Mutations in a nanobody directed at an NAD(P)-binding domain-containing protein from Rhizopus oryzae

The surface covered by the nanobody was a helical face of the target, flanked by loops, where hydrophobic side chains lay among acidic and polar ones. All structures and binding effects were computed, not measured, and may be mistaken.

Target sequence: MTNNERVFIVGGTGNVGSRVVRNLIAKNIPVTLYARSPEKVNALFSGNELVKTLQGDYDDLSPLKEGLKGHKRLFLLINDHTKFSQLKEIIATYAYEAGVKQIVDISSIGVSFPWRSNMNGNMHRLAEEAILNIPNRGYVVALRPVQQILMYLKDGSLLMISVMWLLLF

Starting nanobody: DVQLQASGGGSVQAGGSLRLSCVASQNIANFDLMGWYRQVPGSQRERVALIIGKRIQYAGSVEGRFTISRDNAKNSIYLQMNNLKPEDSAVYYCRAYYKKFYWGQGTQVTVSS

Predicted starting complex, target first:
């Protein structure tokens, strides 16, 4: 079922994030992008009217907390390796408090390996676990690009599904 | 920058109580995250209790025994630790997020059987 509700996006100007945004607007799904530069957003998406910028950064989350109100879905794409798990946890907590029902968290294939031999995989695993442990959380879908999409149920159990990201619409 | 000063550690027998305090140099009403971690030698710091937004999270091993609270007027974050067990022995650190993450200096808690 195509959802025309406005989707909140953190990290929508990066490589993966801009592709997510382009796919959403191609399906006529409006988006709110939390980004430092409205000018960069306008350049990336040709000023598309479906794309609204909420200007902000990770140093002051006040605009994000207010902007999340009214959104049902959040795409969470954070590329700050030094604060990765706890920043995602803070933002996810604010999202659920604001009434967000589903968070799509972009993770890494390295989380799926039996041994955690790389730093990027370890940091994504910590971020996934941090969101799962949020008290009274909503739903979270952890996307691990390349091989798997994992869906975490509200009770913390895991459903592994084979997925094209595009099918969530 | 934020300075965090933890205190209230000490030695206690199993079943006893302690209250940890952490005084911040900034208004804690503005913090997006505040709480407590602990570390035993040779291990990574582990979560004990966190306040994020309006939600409070406890580690499963301490739920029902520990209570996190705050007093905005005193810029202080507290951890009330009841029914202490030897496995609660650790260095306890307060942590906060305000524009970036901060750690306090640790305070030692030792629980003897």

Residues are numbered sequentially along each chain, not by an antibody scheme, and all mutations were in the nanobody. Each candidate was built on and compared with the baseline, the best design up to that point, which was initially the starting nanobody.

The first candidate was Ile52Asn + Phe101Trp. Ile52 in CDR2 had rested against target Glu89, Ile90 and Thr93, and Phe101 in CDR3 against target Lys83, Gln86 and Ile90. Predicted affinity fell sharply, and no reliable pose emerged. A polar amide and a larger ring could each have disturbed the packing around Ile90.

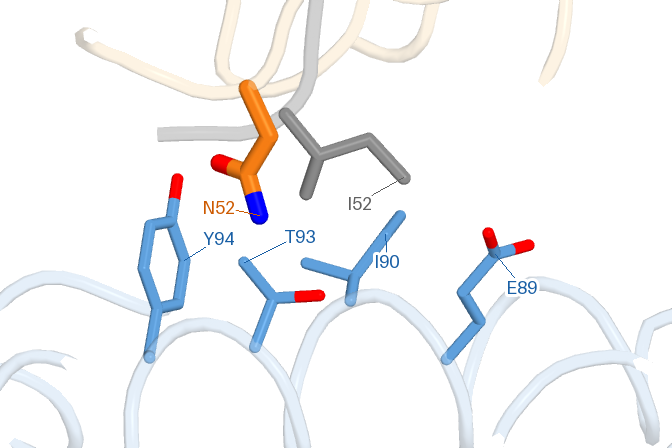
Ile52Asn overlaid on the baseline pose near target Glu89, Ile90, Thr93 and Tyr94, with the old side chain gray, the new one orange and target residues blue. In every panel, a dashed line is a polar contact in that particular model; the text follows the consensus of the predictions, so the two can differ.

Arg55Ala shortened a CDR2 residue that lay against target Thr93, Ile134 and Asn136. The arginine also hydrogen-bonded to the backbone of target Pro135 and Asn136, and through its own backbone to Glu97. This candidate was predicted to bind worse, and its placement was uncertain. A methyl group probably could not replace the arginine's hold on the target loop.

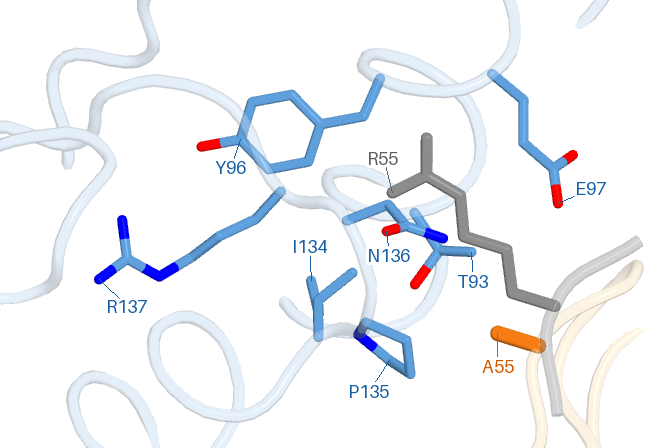
Arg55Ala beside target Thr93, Glu97, Ile134, Pro135 and Asn136.

Arg55Asn + Tyr97Phe changed the same loop contact together with CDR3 Tyr97, which touched target Ile90 and hydrogen-bonded to the backbone of target Tyr58. The pair was computed to be strongly unfavorable and gave no dependable pose. Asparagine has less reach than arginine and phenylalanine lacks the hydroxyl, so bonds may have been lost at both sites.

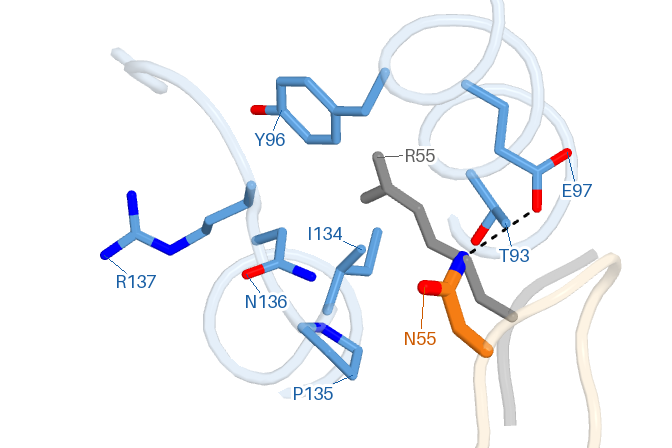
Arg55Asn with target Thr93, Glu97 and the Ile134 to Arg137 stretch.

In Asp32Thr + Arg95His, the original CDR1 aspartate had contacted target Leu61 and hydrogen-bonded to Tyr94, while the CDR3 arginine had hydrogen-bonded to target Gln86. The combination was predicted to be highly damaging, and the complex could not be modelled with confidence. Threonine may have been a poor partner for Tyr94, although the two effects were not separated.

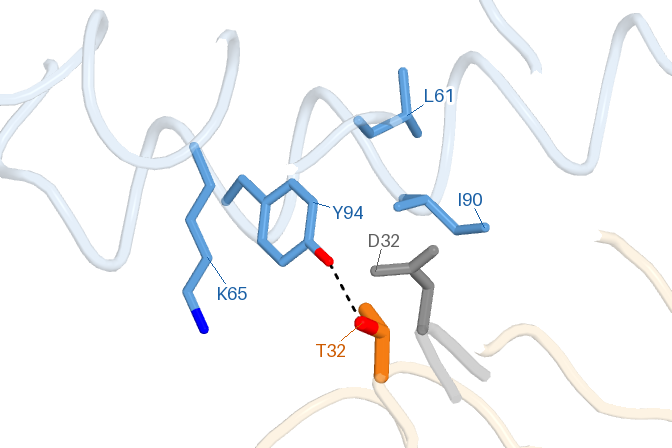
Asp32Thr near target Leu61, Lys65, Ile90 and Tyr94.

Leu50Val + Phe101Gly altered a CDR2 leucine with no consistent target contact and the ring lying on target Lys83, Gln86 and Ile90. Predicted binding was much worse, without a settled pose. Removal of the aromatic packing surface was a plausible cause, though the valine may have contributed.

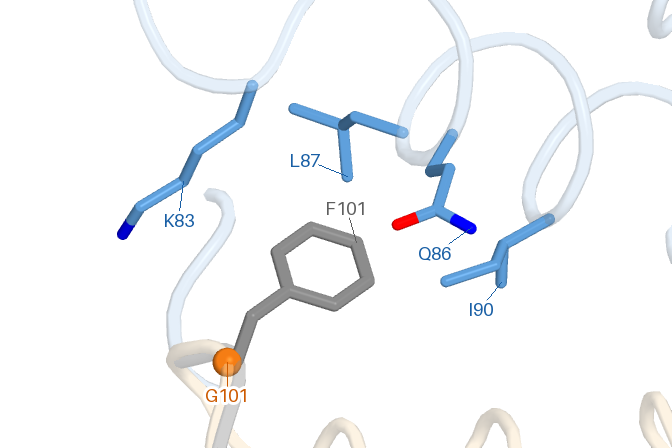
Phe101Gly overlaid on the baseline pose, with target Lys83, Gln86, Leu87 and Ile90.

Arg55Tyr + Gln57Met replaced both CDR2 residues facing the target loop, where Gln57 touched Pro135 and hydrogen-bonded to the backbone of Asn133. A large fall in predicted affinity followed, and the binding mode was unresolved. Methionine cannot reproduce the amide's bond, and a rigid tyrosine may have fitted poorly in place of a flexible arginine.

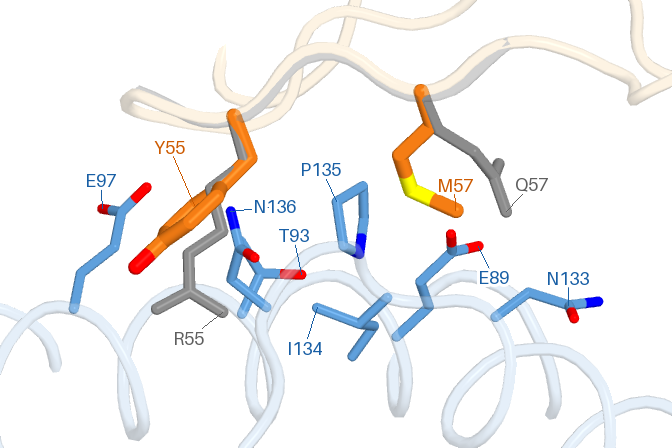
Arg55Tyr and Gln57Met overlaid on the baseline pose near target Glu89, Thr93, Glu97 and Asn133 to Asn136.

Asp32Gln + Ile52Arg changed the partner of target Tyr94 and the isoleucine on target Glu89, Ile90 and Thr93. This candidate was predicted to bind far worse and could not be placed reliably. Both replacements were longer, and arginine would have brought a charge against a partly hydrophobic patch.

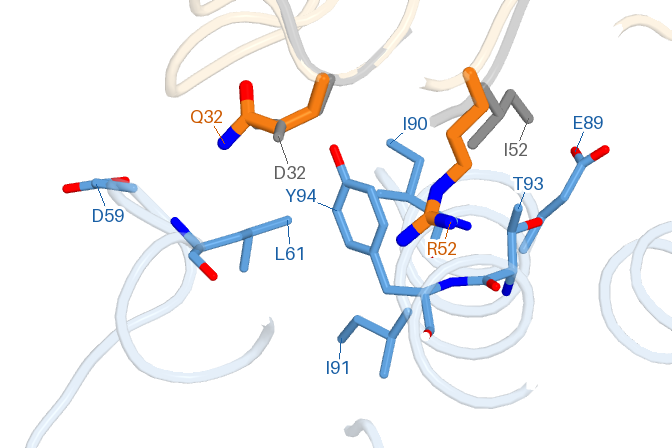
Ile52Arg and Asp32Gln overlaid on the baseline pose, with target Leu61, Glu89, Ile90, Thr93 and Tyr94.

Leu33Pro acted on the CDR1 residue that contacted target Ile90. On its own it was computed to be very unfavorable, leaving no trustworthy pose. Proline restricts the backbone and lacks an amide hydrogen, so it may have distorted CDR1 as well as shortening the hydrophobic contact.

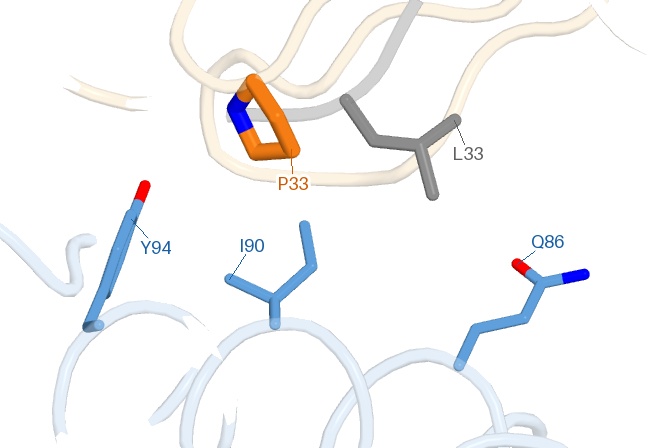
Leu33Pro facing target Gln86, Ile90 and Tyr94.

Leu50Gln + Arg55Ala combined a mutation of the leucine that lacked a steady contact with removal of the arginine side chain on the target loop. The pair was predicted to be advantageous and became the baseline. Gln50 hydrogen-bonded to target Glu89, while Ala55 kept the backbone bond to Glu97 and touched Pro135. Nanobody Asp32 also gained contact with target Ile90. Because Arg55Ala alone had been unfavorable, the comparison pointed to Gln50, whose amide probably suited the nearby carboxylate better than leucine had.

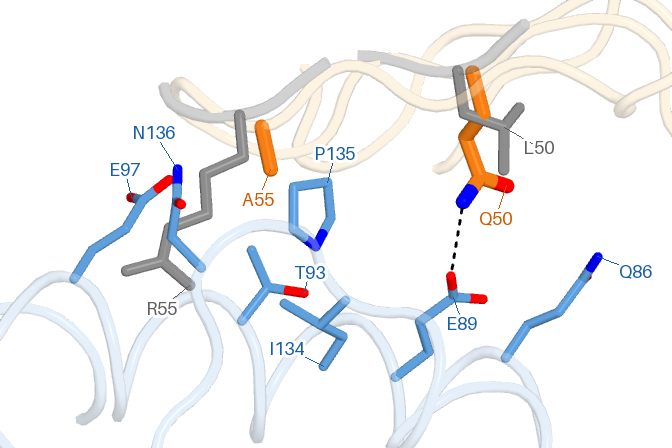
Arg55Ala and Leu50Gln with target Gln86, Glu89, Thr93, Glu97 and Pro135.

Lys54Ile + Lys99Asn was tested on this new baseline. Lys54 in CDR2 lay against target Glu97 and bonded to it through the backbone, and Lys99 in CDR3 touched target Asp59. Predicted affinity dropped steeply. The replacements retained those contacts, and nanobody Ile52 additionally reached target Tyr94, so the contacts did not explain the result. Loss of positive charge beside acidic residues was one possibility.

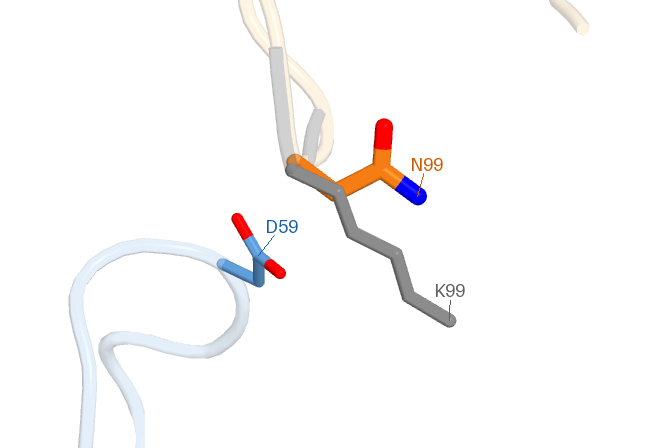
Lys99Asn next to target Asp59.

Gly53Lys added a side chain where CDR2 only grazed target Tyr94 and Glu97. It was predicted to be severely damaging, and no convincing pose was found. Despite the nearby acid, the site may have lacked room for lysine, or the loop may have needed glycine's flexibility.

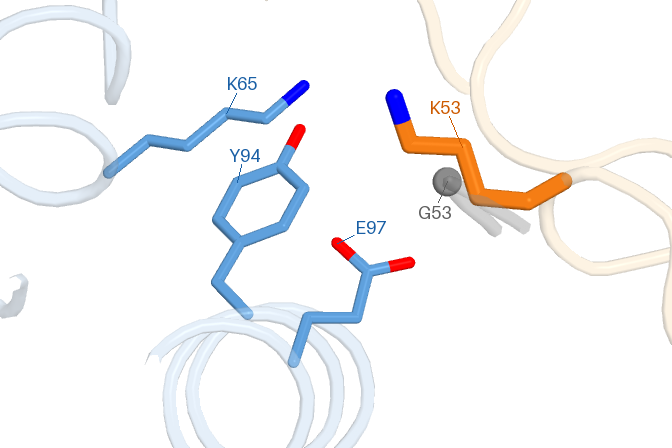
Gly53Lys near target Lys65, Tyr94 and Glu97.

Next came Gln57Asp + Tyr97Leu. In this baseline Gln57 hydrogen-bonded to target Glu89 and touched Pro135, while Tyr97 still engaged the target's Tyr58 backbone and Ile90. The candidate was predicted to bind much worse, with an uncertain pose. Aspartate could have repelled Glu89, and leucine had no polar group to offer the Tyr58 backbone.

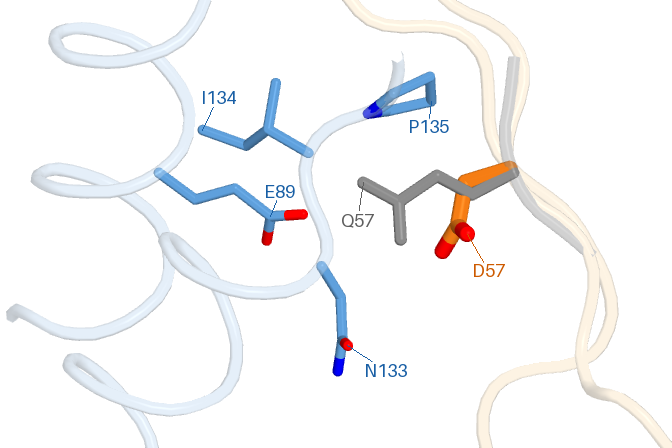
Gln57Asp overlaid on the baseline pose, with target Glu89, Asn133, Ile134 and Pro135.

Leu33Met + Arg95His exchanged the residues that contacted target Ile90 and hydrogen-bonded to target Gln86, respectively. Predicted affinity rose, and both mutations were carried forward. Met33 and His95 preserved these interactions, while nanobody Asp32 lost its contact with Ile90. Flexible methionine may have fitted the helix more closely, but the contacts gave no clear reason and neither mutation could be credited alone. The result did show that His95, earlier paired with Asp32Thr, could be accommodated in this background.

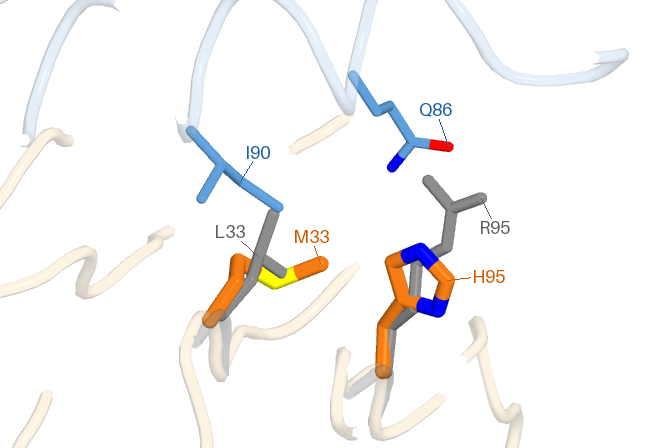
Leu33Met and Arg95His beside target Gln86 and Ile90.

Gly53Glu + Tyr97Phe revisited the glycine near target Tyr94 and Glu97 and the tyrosine bonded to the target's Tyr58 backbone. The pair was computed to be unfavorable. Glu53 lay against target Tyr94 and formed a salt bridge with Lys65, but also sat close to the like-charged Glu97. Phe97 contacted target Leu61 and Ile90 without the backbone bond, and nanobody Ile52 reached Tyr94. Repulsion and the missing hydrogen bond may have outweighed the added contacts.

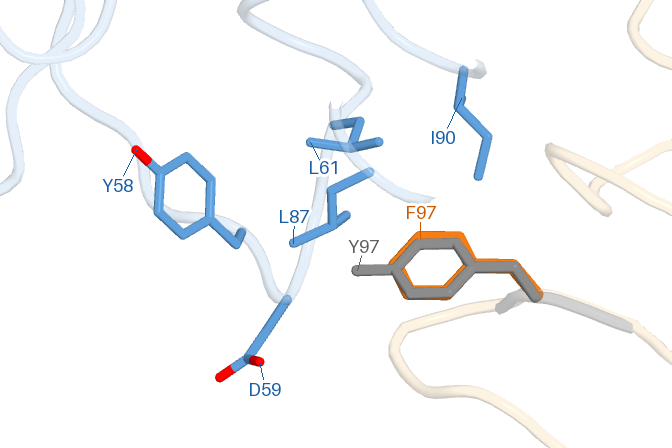
Tyr97Phe among target Tyr58, Asp59, Leu61, Leu87 and Ile90.

Gly53Asn + Lys99Arg changed that glycine again, along with the lysine touching target Asp59. Predicted binding deteriorated greatly, and the pose was poorly defined. Arginine conserved the charge, and every candidate with a side chain at position 53 had fared worse, so suspicion fell on the loss of glycine, although it was not isolated here.

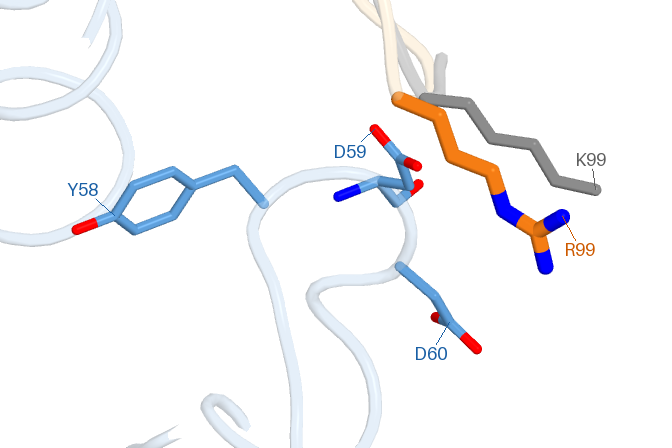
Lys99Arg overlaid on the baseline pose near target Tyr58, Asp59 and Asp60.

Tyr97Arg replaced only the tyrosine that touched target Ile90 and bonded to the Tyr58 backbone. This candidate was predicted to bind better and was adopted as the baseline. Arg97 hydrogen-bonded to the backbone of both Tyr58 and Asp59 on the target. It gave up the Ile90 contact, while nanobody Asp32 regained one. A long, positive hydrogen-bond donor probably suited this acidic loop, offering what phenylalanine and leucine could not.

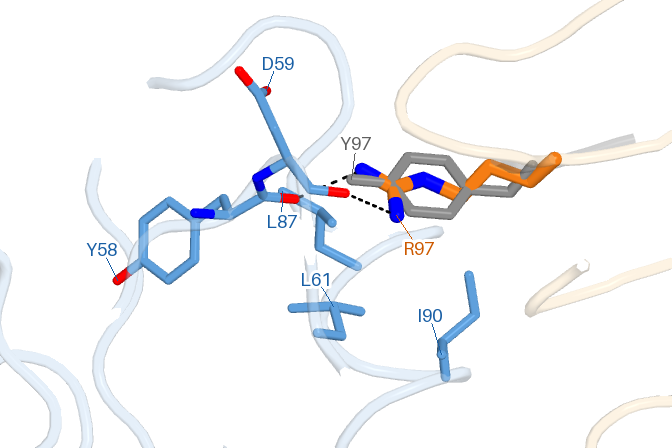
Tyr97Arg with target Tyr58, Asp59, Leu61, Leu87 and Ile90.

Asp32Phe substituted the residue that now lay against target Ile90 and Tyr94 and hydrogen-bonded to the latter. The mutation was predicted to be strongly damaging and yielded no credible pose. The ring could not keep the hydrogen bond and may have crowded the helix. Threonine and glutamine had also appeared only in unfavorable pairs, consistent with a preference for the short carboxylate.

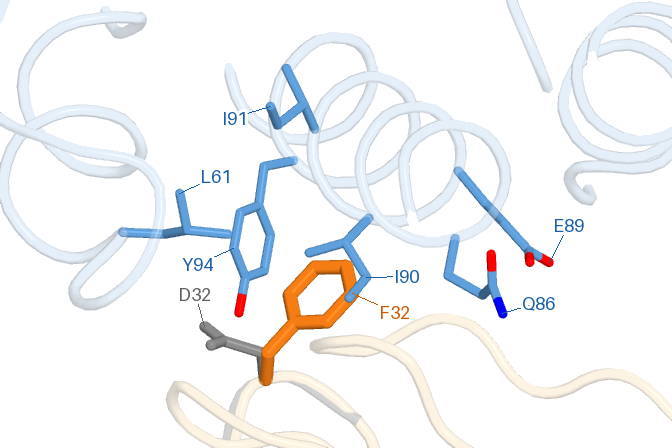
Asp32Phe overlaid on the baseline pose, with target Leu61, Ile90, Ile91 and Tyr94.

The best design overall carried Leu33Met + Leu50Gln + Arg55Ala + Arg95His + Tyr97Arg. It was predicted to bind far better than the starting nanobody, with a confidently modelled interface.

Final nanobody: DVQLQASGGGSVQAGGSLRLSCVASQNIANFDMMGWYRQVPGSQRERVAQIIGKAIQYAGSVEGRFTISRDNAKNSIYLQMNNLKPEDSAVYYCHARYKKFYWGQGTQVTVSS

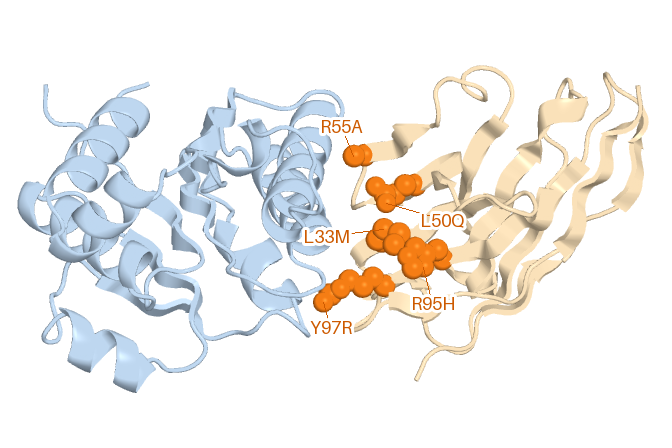
The whole final complex, with the target pale blue, the nanobody pale orange and side chains that differ from the start as orange spheres.

Taken together, the predictions favored hydrophobic packing around target Ile90, supplied by nanobody Met33, Ile52 and Phe101, with polar partners around it. Target Glu89 took a salt bridge from framework Arg47 and hydrogen bonds from Gln50 and Gln57. Target Tyr94 favored Asp32, and the Tyr58 and Asp59 backbone favored a long donor, Arg97, with Lys99 alongside. Target Glu97 bonded to the nanobody backbone at Lys54 and Ala55, with alanine sufficing at 55 when Gln50 was present. His95 was accommodated, although its bond to target Gln86 did not persist in the final model.

The predictions argued most directly against proline at nanobody position 33, phenylalanine at 32 and lysine in place of Gly53. Evidence from paired mutations also suggested keeping that glycine, Ile52, Phe101 and the lysines at 54 and 99, retaining a hydrogen-bond donor at 97, and avoiding acidic side chains next to target Glu89 or Glu97.